# Nanobody substitutions against the phosphatase KdsC, mutant by mutant

The target is KdsC, the 3-deoxy-D-manno-octulosonate 8-phosphate phosphatase, from Synergistota.

Target sequence: MIKLFAMDVDGTLTDGGVYMDGRGGEWKRFDIQDGMGIARLKASGVVIAFVSGRPSPATDQRAKDLGVDRVYNGAGDKLSVLRELAFGLGLSREEIAYMGDDVNDLPAMEWAGLGIAPANALPEVKAASDWVTNSCGGHGAVREAAERILELNASGAKGESSH

Starting nanobody, numbered sequentially along the chain: QVQLQESGGGLVQAGGSLRLSCAASGNLFSFRNMGWYRQAPGKEREFVAGITSNGSTDYADSVKGRFTISRDNAKNTVYLQMNSLKPEDTAVYYCAVVRGTPGLWDVNVKYWGQGTQVTVSS

Here is the predicted structure of the unmutated complex.
Amino acid sequence: MIKLFAMDVDGTLTDGGVYMDGRGGEWKRFDIQDGMGIARLKASGVVIAFVSGRPSPATDQRAKDLGVDRVYNGAGDKLSVLRELAFGLGLSREEIAYMGDDVNDLPAMEWAGLGIAPANALPEVKAASDWVTNSCGGHGAVREAAERILELNASGAKGESSH
Amino acid sequence: QVQLQESGGGLVQAGGSLRLSCAASGNLFSFRNMGWYRQAPGKEREFVAGITSNGSTDYADSVKGRFTISRDNAKNTVYLQMNSLKPEDTAVYYCAVVRGTPGLWDVNVKYWGQGTQVTVSS
């Protein structure tokens, strides 16, 4: 079963766009459907984590709105964050999914039992992932990944043997 | 760490058939792209056949029409049906978990199996 779903923010929860006003204001666009996917995973007992290399109040607000307690906002070494989180939760790497779109996600994606890339990810990131979503970041990619993780976990919980 | 265990190898006469099996540990098999590779004595390991998590297949030119890859997600197992075997098919056959998209089967093997010997006598 997947018990932790950790994800990048820019380019994964968002399309990678950042709106700036030149006075320290910064805005991001989040997809409402991704929020529902995260809520459904949380309700099923999956831990959610945001791992961002870019500090942003918008990320903190999104995490608060979704009840995501594990937010690593400004992480320089995403693999180290993911390994520490896995250790603290007592999880093996085969119980962990990591989703990212850029080269700084590669170490975490390669280490996780399930590395996921959105459709907008760089070609080399897609090539290193276990699975590529049909949807782009900020446009339902996280919802798509969430739904497939729910399906996997539900099948494992039933102990189903199918042909 | 995912464990891969191949079986079904052996000695067979040219023109014969074998079915290889590969059992995978862990609960993520339905997400995995799976491949079969082979290494003949004194040669580099080469791609034989691949199957994606969605069931799309790909084959090396040397085995097209003779070999069929399939999977059973309920049993965490991938199969290689090898028909019309030739002496040049003699090799150790490896099961693998593969990353990436179809056509990149040689670049991103995540886990290797231990291998099973196939020997085709002339």
């Amino acid at each position: 079963m997947i018990k932790l779903f950790a994800m990048d923010v820019d380019g994964t929860l968002t399309d990678g766009g950042v709106y700036m006003d030149g006075r320290g204001g910064e805005w991001k666009r989040f997809d409402i459907q991704d929020g529902m996917g995260i809520a459904r995973l949380k309700a099923s007992g999956v831990v959610i984590a945001f791992v961002s290399g870019r500090p942003s109040p918008a990320t903190d607000q999104r995490a608060k709105d979704l009840g995501v307690d594990r937010v690593y906002n400004g992480a320089g070494d995403k693999l180290s964050v993911l390994r520490e989180l896995a250790f603290g939760l007592g999880l093996s790497r085969e119980e962990i999914a990591y989703m990212g779109d850029d080269v700084n996600d590669l170490p975490a994606m390669e280490w996780a039992g399930l590395g996921i890339a959105p459709a907008n990810a760089l070609p080399e990131v897609k090539a290193a992932s276990d699975w590529v979503t049909n949807s782009c970041g900020g446009h339902g990619a996280v919802r798509e990944a969430a739904e497939r993780i729910l399906e996997l976990n539900a099948s494992g919980a039933k102990g189903e043997s199918s042909h | 760490q995912v464990q891969l265990q191949e079986s079904g190898g052996g000695l067979v006469q040219a023109g014969g058939s074998l079915r290889l099996s590969c059992a995978a540990s862990g609960n993520l098999f339905s997400f995995r792209n799976m491949g079969w590779y082979r290494q003949a004595p004194g040669k580099e390991r080469e791609f034989v056949a691949g199957i994606t998590s969605n069931g799309s297949t790909d084959y090396a030119d040397s085995v097209k029409g003779r070999f069929t890859i399939s999977r059973d997600n309920a049993k965490n197992t991938v199969y290689l049906q090898m028909n019309s075997l030739k002496p040049e098919d003699t090799a150790v056959y490896y099961c693998a978990v593969v990353r990436g998209t179809p056509g990149l089967w040689d670049v991103n093997v995540k886990y290797w199996g231990q291998g099973t010997q196939v020997t085709v006598s002339s």

All structures and binding outcomes here are computed estimates, not measurements, and only experiments could confirm them.

## 1. Ser53Thr and Tyr111Phe

This mutant carried Ser53Thr in CDR2 and Tyr111Phe in CDR3. It ranks worse than the parent sequence, here the starting nanobody, which therefore stayed in place. In the parent, Ser53 made only marginal contact with the target's Arg148, while Tyr111 hydrogen-bonded to the target's Glu94. Neither new side chain could be placed reliably in the model. Phenylalanine has no hydroxyl, so it cannot make tyrosine's hydrogen bond, which may have contributed, although the two substitutions were not separated.

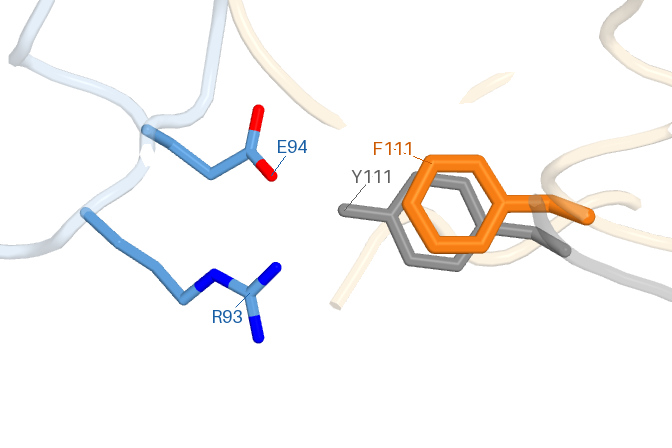
Close-up of Tyr111Phe, with the old side chain in gray, the new one in orange and the target's Arg93 and Glu94 in blue. These views use one predicted model apiece and draw its polar contacts as dashes; the description keeps to bonds found in a majority of the models.

## 2. Leu28Met and Arg99Tyr

Next came Leu28Met in CDR1 together with Arg99Tyr in CDR3, again on the starting nanobody. The mutant is predicted to bind worse, and the parent sequence was kept. Leu28 had nestled against Ile2, Glu94 and Gly113 of the target. Arg99 had reached the backbone of the target's Glu110 and Ala128 with side-chain hydrogen bonds, and also touched Ser129. The positions of both replacements were uncertain. Methionine is apolar like leucine, whereas tyrosine gives up arginine's positive charge, so the second change looks the more drastic, but the pair cannot be untangled here.

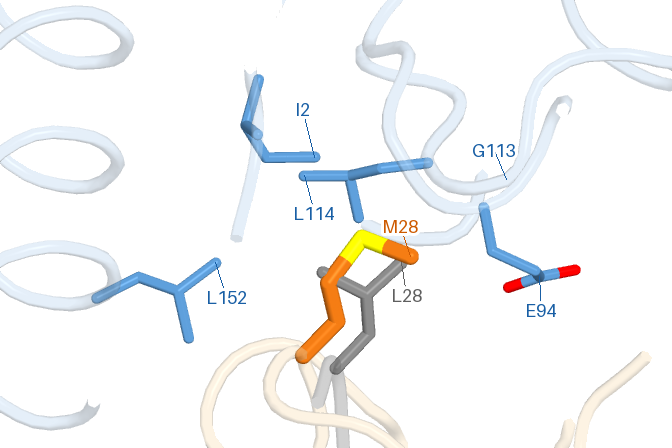
Close-up of Leu28Met, with the target's Ile2, Glu94, Gly113, Leu114 and Leu152.

## 3. Arg32Phe and Val107Ala

Here Arg32Phe in CDR1 was paired with Val107Ala in CDR3. Together they are predicted to improve binding, and this mutant became the new parent sequence. Arg32 had formed salt bridges with the target's Glu94 and Asp130 and a hydrogen bond to the backbone of Gly113. Phe32 kept only contact with Asp130. Position 107 had no steady contact with the target before or after.

Elsewhere, the binder's Asn27 let go of the target's Met1, and Tyr111 lost its hydrogen bond to Glu94, so that bond was evidently not essential to a good ranking. The backbone of the binder's Gln1 gained a hydrogen bond to Glu94. On balance, the contacts do not explain the improvement.

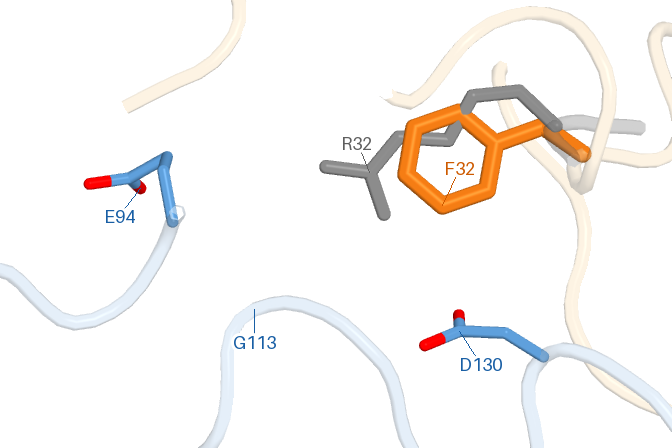
Close-up of Arg32Phe, with the target's Glu94, Gly113 and Asp130.

## 4. Phe31Met and Gly100Trp

The substitutions were Phe31Met in CDR1 and Gly100Trp in CDR3. This mutant is expected to be a stronger binder than its parent, and both changes were carried forward. Phe31 had lain against the target's Leu114, Trp131, Arg148, Ile149 and Leu152; Met31 kept all of these except Ile149. Gly100 had shared backbone hydrogen bonds with Ala127 and Ser129. Trp100 kept the one with Ser129 and added side-chain contact with Lys126 and Val132. A large aromatic side chain where glycine offered none is a plausible source of the gain, though this pair alone does not prove it.

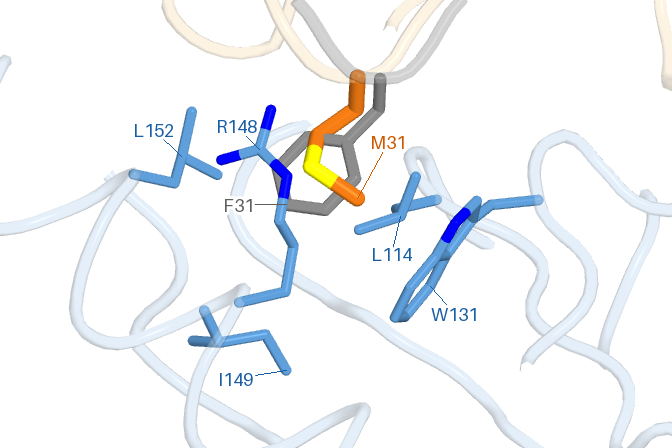
Close-up of Phe31Met, with the target's Leu114, Trp131, Arg148, Ile149 and Leu152.

## 5. Leu28Asn and Ser30Gly

Two CDR1 positions changed together: Leu28Asn and Ser30Gly. The combination is expected to hurt binding badly, so the parent sequence was unchanged. Leu28 still sat against the target's Ile2, Glu94 and Gly113, and the backbone of Ser30 hydrogen-bonded to Arg148. The model could not settle either new residue. Asparagine is polar and would be a poorer partner for the apolar Ile2, which may be part of the reason.

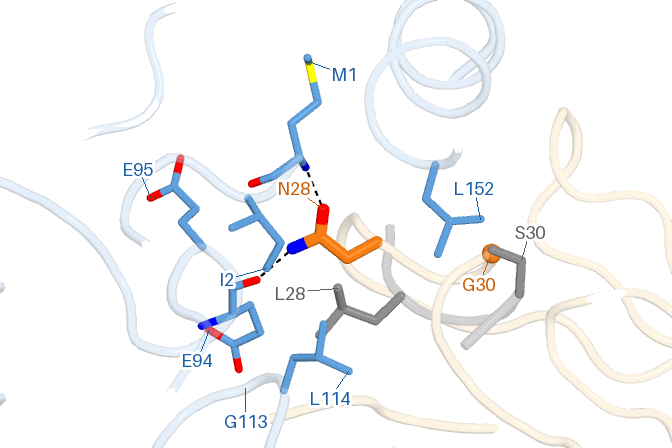
Close-up of Leu28Asn and Ser30Gly, with target residues including Met1, Ile2, Glu94, Gly113 and Leu152.

## 6. Leu28Gly and Phe32Met

This mutant combined Leu28Gly with Phe32Met, both in CDR1. It ranks far worse than the parent sequence and was dropped. At stake were Leu28's contacts with Ile2, Glu94 and Gly113 and Phe32's contact with Asp130, all on the target. No dependable placement emerged for either substitute. Glycine has no side chain with which to replace leucine's contacts, a likely part of the loss, while the share due to Met32 is unknown.

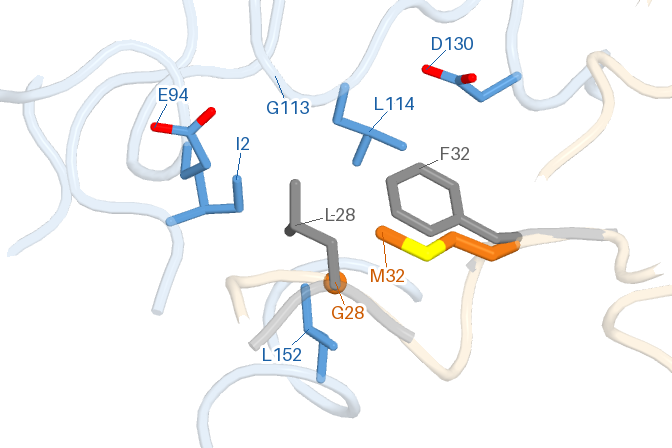
Close-up of Leu28Gly and Phe32Met, the variant laid onto the earlier design's pose, with target residues including Ile2, Glu94, Gly113 and Asp130.

## 7. Asn54Asp and Asn108Pro

Asn54Asp in CDR2 was tried with Asn108Pro in CDR3. The mutant ranks better, and it became the parent sequence. Residue 54 had no steady contact with the target in either form. Asn108 had used its side chain to hydrogen-bond to the backbone of the target's Ala127; Pro108, unable to do that, only grazed the same residue. Meanwhile the binder's Arg99 gained a salt bridge with the target's Asp130. That new pairing of opposite charges may outweigh the lost hydrogen bond, but which substitution brought it about is not clear.

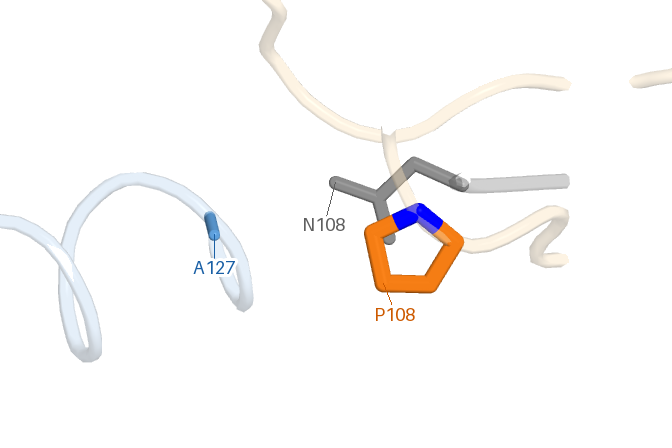
Close-up of Asn108Pro, with the target's Ala127.

## 8. Leu28Ser and Ser30Asp

CDR1 changed at two positions, with Leu28Ser and Ser30Asp. Binding is predicted to be severely impaired, and the parent sequence remained. The contacts at risk were again Leu28's with the target's Ile2, Glu94 and Gly113, and the Ser30 backbone hydrogen bond to Arg148. Both replacements lacked a trustworthy position. Asp30 carries a charge opposite to that of Arg148, so simple charge matching does not account for the drop; the small, polar Ser28 is a poorer match for leucine's apolar contacts and may account for some of it.

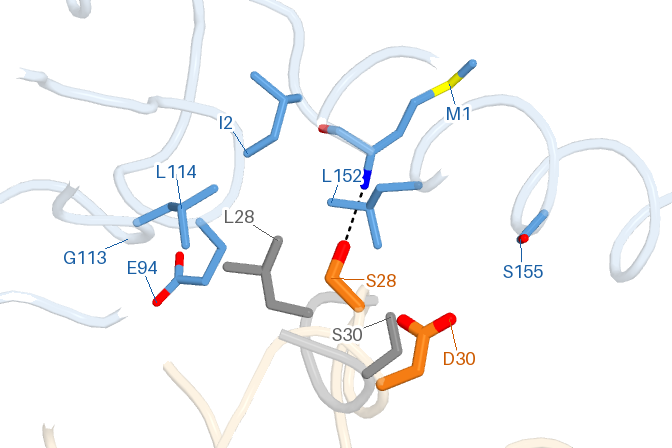
Close-up of Leu28Ser and Ser30Asp, with target residues including Ile2, Glu94, Gly113, Arg148 and Ser155.

## 9. Trp100Gly

A single substitution, Trp100Gly, returned this CDR3 position to its starting residue. The mutant is predicted to bind worse than the parent sequence, which kept its tryptophan. Gly100 retained the backbone hydrogen bond with the target's Ser129 but lost the side-chain contacts with Lys126 and Val132. Nearby, the binder's Arg99 lost its contact with Ala127 and its hydrogen bond to the backbone of Ala128, and Leu28 moved off Glu94. With nothing else changed, the result points to tryptophan itself as useful here, probably through its large aromatic surface.

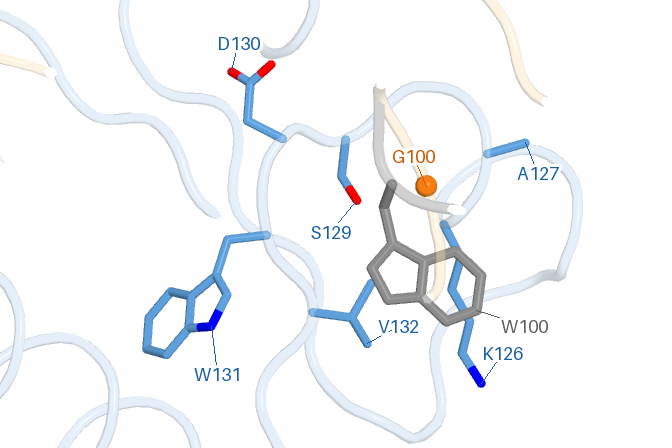
Close-up of Trp100Gly, with target residues including Lys126, Ser129, Asp130, Trp131 and Val132.

## 10. Ser30Tyr and Phe32Arg

Ser30Tyr was combined with Phe32Arg, which restored the starting residue at position 32. This mutant is expected to be a much weaker binder, and the parent sequence stood. The parent had the Ser30 backbone hydrogen bond to the target's Arg148 and Phe32 resting against Asp130. Neither new side chain had a clear position. Arginine and Asp130 carry opposite charges, so charge alone does not explain the fall, and the contacts offer no firm answer.

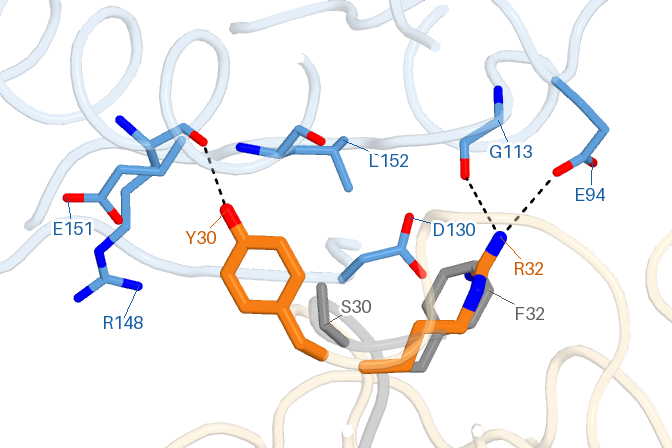
Close-up of Ser30Tyr and Phe32Arg, with target residues including Glu94, Asp130, Arg148 and Leu152.

## 11. Ser30Lys and Arg99Gln

The pair was Ser30Lys in CDR1 and Arg99Gln in CDR3. It ranks far worse, leaving the parent sequence as it was. Arg99 had held a salt bridge with the target's Asp130, hydrogen-bonded to the backbone of Ala128 and touched Ala127, while Ser30 had its usual backbone link to Arg148. The model was unsure of both replacements. Glutamine is neutral and cannot form the salt bridge, a probable contributor alongside whatever Lys30 did.

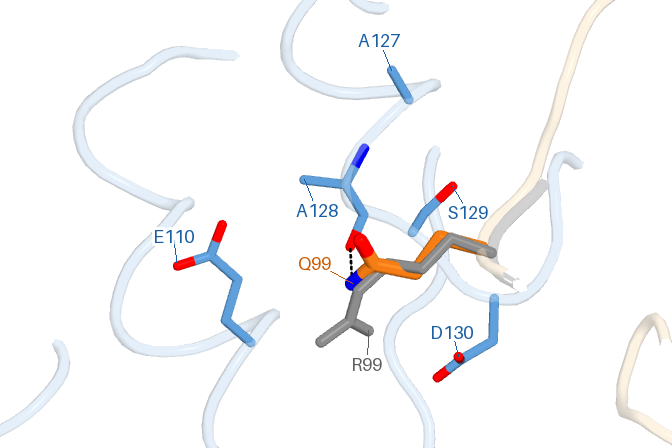
Close-up of Arg99Gln, with the target's Glu110, Ala127, Ala128, Ser129 and Asp130.

## 12. Leu28Gly and Phe32Asp

Leu28Gly appeared again, this time with Phe32Asp. The mutant is predicted to bind far worse, and the parent sequence was retained. Leu28's contacts with the target's Ile2, Glu94 and Gly113 and Phe32's contact with Asp130 were the ones disturbed, with no reliable arrangement to replace them. An aspartate at position 32 would bring a negative charge towards the target's negative Asp130, so repulsion may have added to the loss of leucine's side chain.

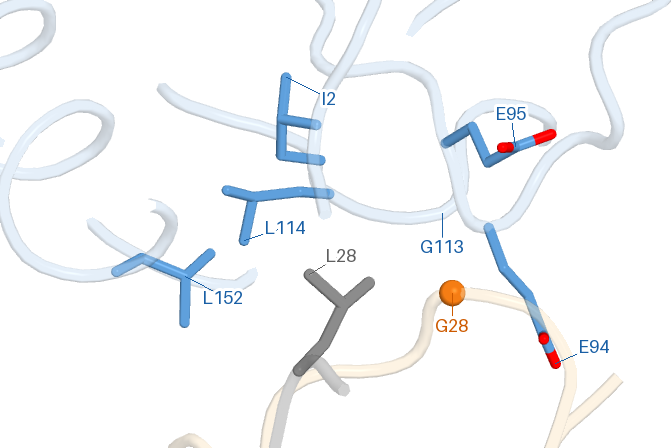
Close-up of Leu28Gly, the variant laid onto the earlier design's pose, with target residues including Ile2, Glu94, Gly113 and Leu152.

## 13. Leu104Asp

Leu104Asp was a lone CDR3 substitution. It is expected to help binding, and the mutant became the parent sequence. Neither leucine nor aspartate at this position had a steady contact with the target, and the only recorded shift was that the binder's Arg99 lost touch with Ala127. The benefit belongs to this substitution, but the contacts do not show where it comes from.

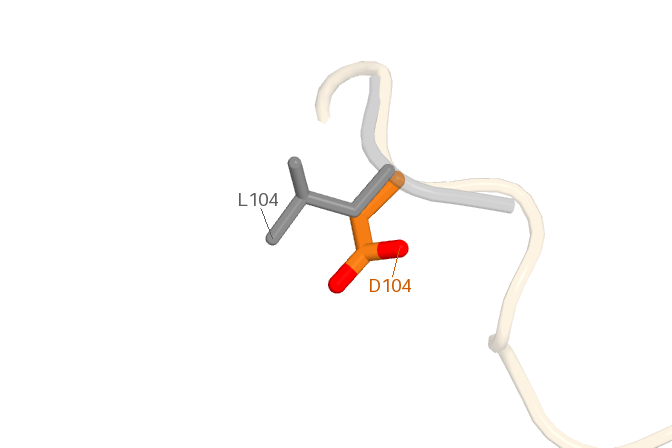
Close-up of Leu104Asp, where no target residue is close enough to be drawn.

## 14. Ser30Ala and Arg99Phe

Ser30Ala and Arg99Phe were introduced together. The result ranks far worse than the parent sequence, which was kept. Ala30 lost the backbone hydrogen bond to the target's Arg148 and hardly met that residue. Phe99 lay against Ala127, Ala128 and Ser129, but the salt bridge with Asp130 and the hydrogen bond to the Ala128 backbone were gone. The binder's Asn27 regained a hydrogen bond to the backbone of Met1, evidently too little to compensate. Losing arginine's charge beside Asp130 is a likely factor.

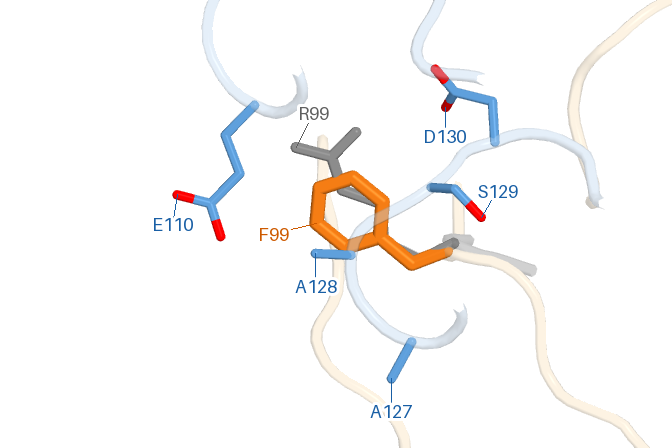
Close-up of Arg99Phe, with the target's Glu110, Ala127, Ala128, Ser129 and Asp130.

## 15. Trp100Lys and Lys110Trp

Two CDR3 positions changed, with Trp100Lys and Lys110Trp. Binding is predicted to be much worse, so the parent sequence was not replaced. Trp100 had covered the target's Lys126, Trp131 and Val132 while sharing a backbone hydrogen bond with Ser129. Lys110 had paired with Asp130 in a salt bridge and hydrogen-bonded to the backbone of Gly113. Neither replacement settled convincingly. Lys100 would place a positive charge near the target's Lys126, and Trp110 cannot form the salt bridge, so both may have cost affinity in the model.

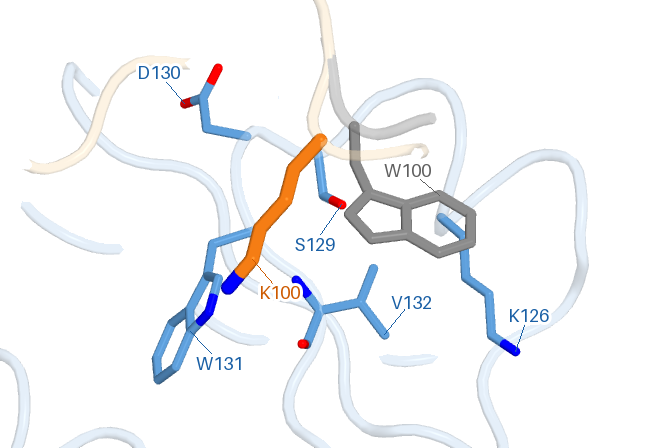
Close-up of Trp100Lys, the variant laid onto the earlier design's pose, with the target's Lys126, Ser129, Asp130, Trp131 and Val132.

## The overall best design

The best design is the mutant from trial 13, which combines Arg32Phe, Val107Ala, Phe31Met, Gly100Trp, Asn54Asp, Asn108Pro and Leu104Asp. It ranks far better than the starting nanobody.

Final sequence: QVQLQESGGGLVQAGGSLRLSCAASGNLFSMFNMGWYRQAPGKEREFVAGITSDGSTDYADSVKGRFTISRDNAKNTVYLQMNSLKPEDTAVYYCAVVRWTPGDWDAPVKYWGQGTQVTVSS

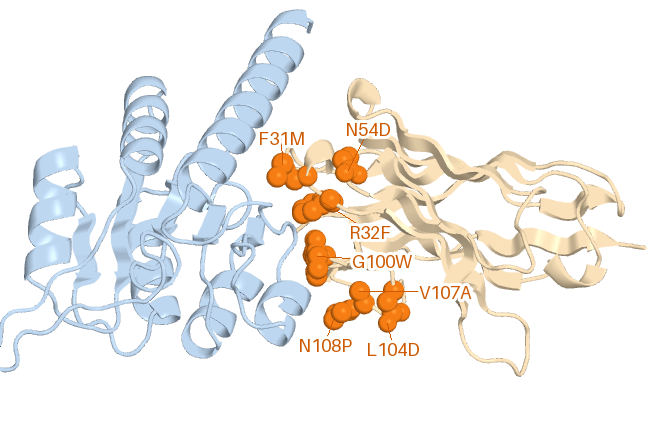
The whole final complex, with the target in pale blue, the binder in pale orange and the side chains that differ from the start as orange spheres.

## What this target wants from a binder

The predictions favor an apolar CDR1 surface and a CDR3 that combines positive charge with one large aromatic. At position 28, leucine suits the patch formed by the target's Ile2, Glu94 and Gly113; methionine, asparagine, glycine and serine all came with worse rankings, though always beside a second substitution. Ser30 is best left alone, since glycine, aspartate, tyrosine, lysine and alanine all accompanied large predicted losses, again never in isolation. Met31 and Phe32 belong to the best design, but neither was tested by itself.

In CDR3, the predictions favor arginine at 99, where it can pair with Asp130 and reach the backbone of Ala128; tyrosine, glutamine and phenylalanine all did worse in combination. Trp100 has the clearest support at the interface, because reverting it alone to glycine weakened predicted binding. Lys110 also appears suited to Asp130, with the caveat that its only replacement came alongside the loss of Trp100. Asp104 helped by itself, for reasons the contacts do not reveal.

What to avoid, then, is polar or missing side chains at 28, any casual change at 30, and neutral residues at 99.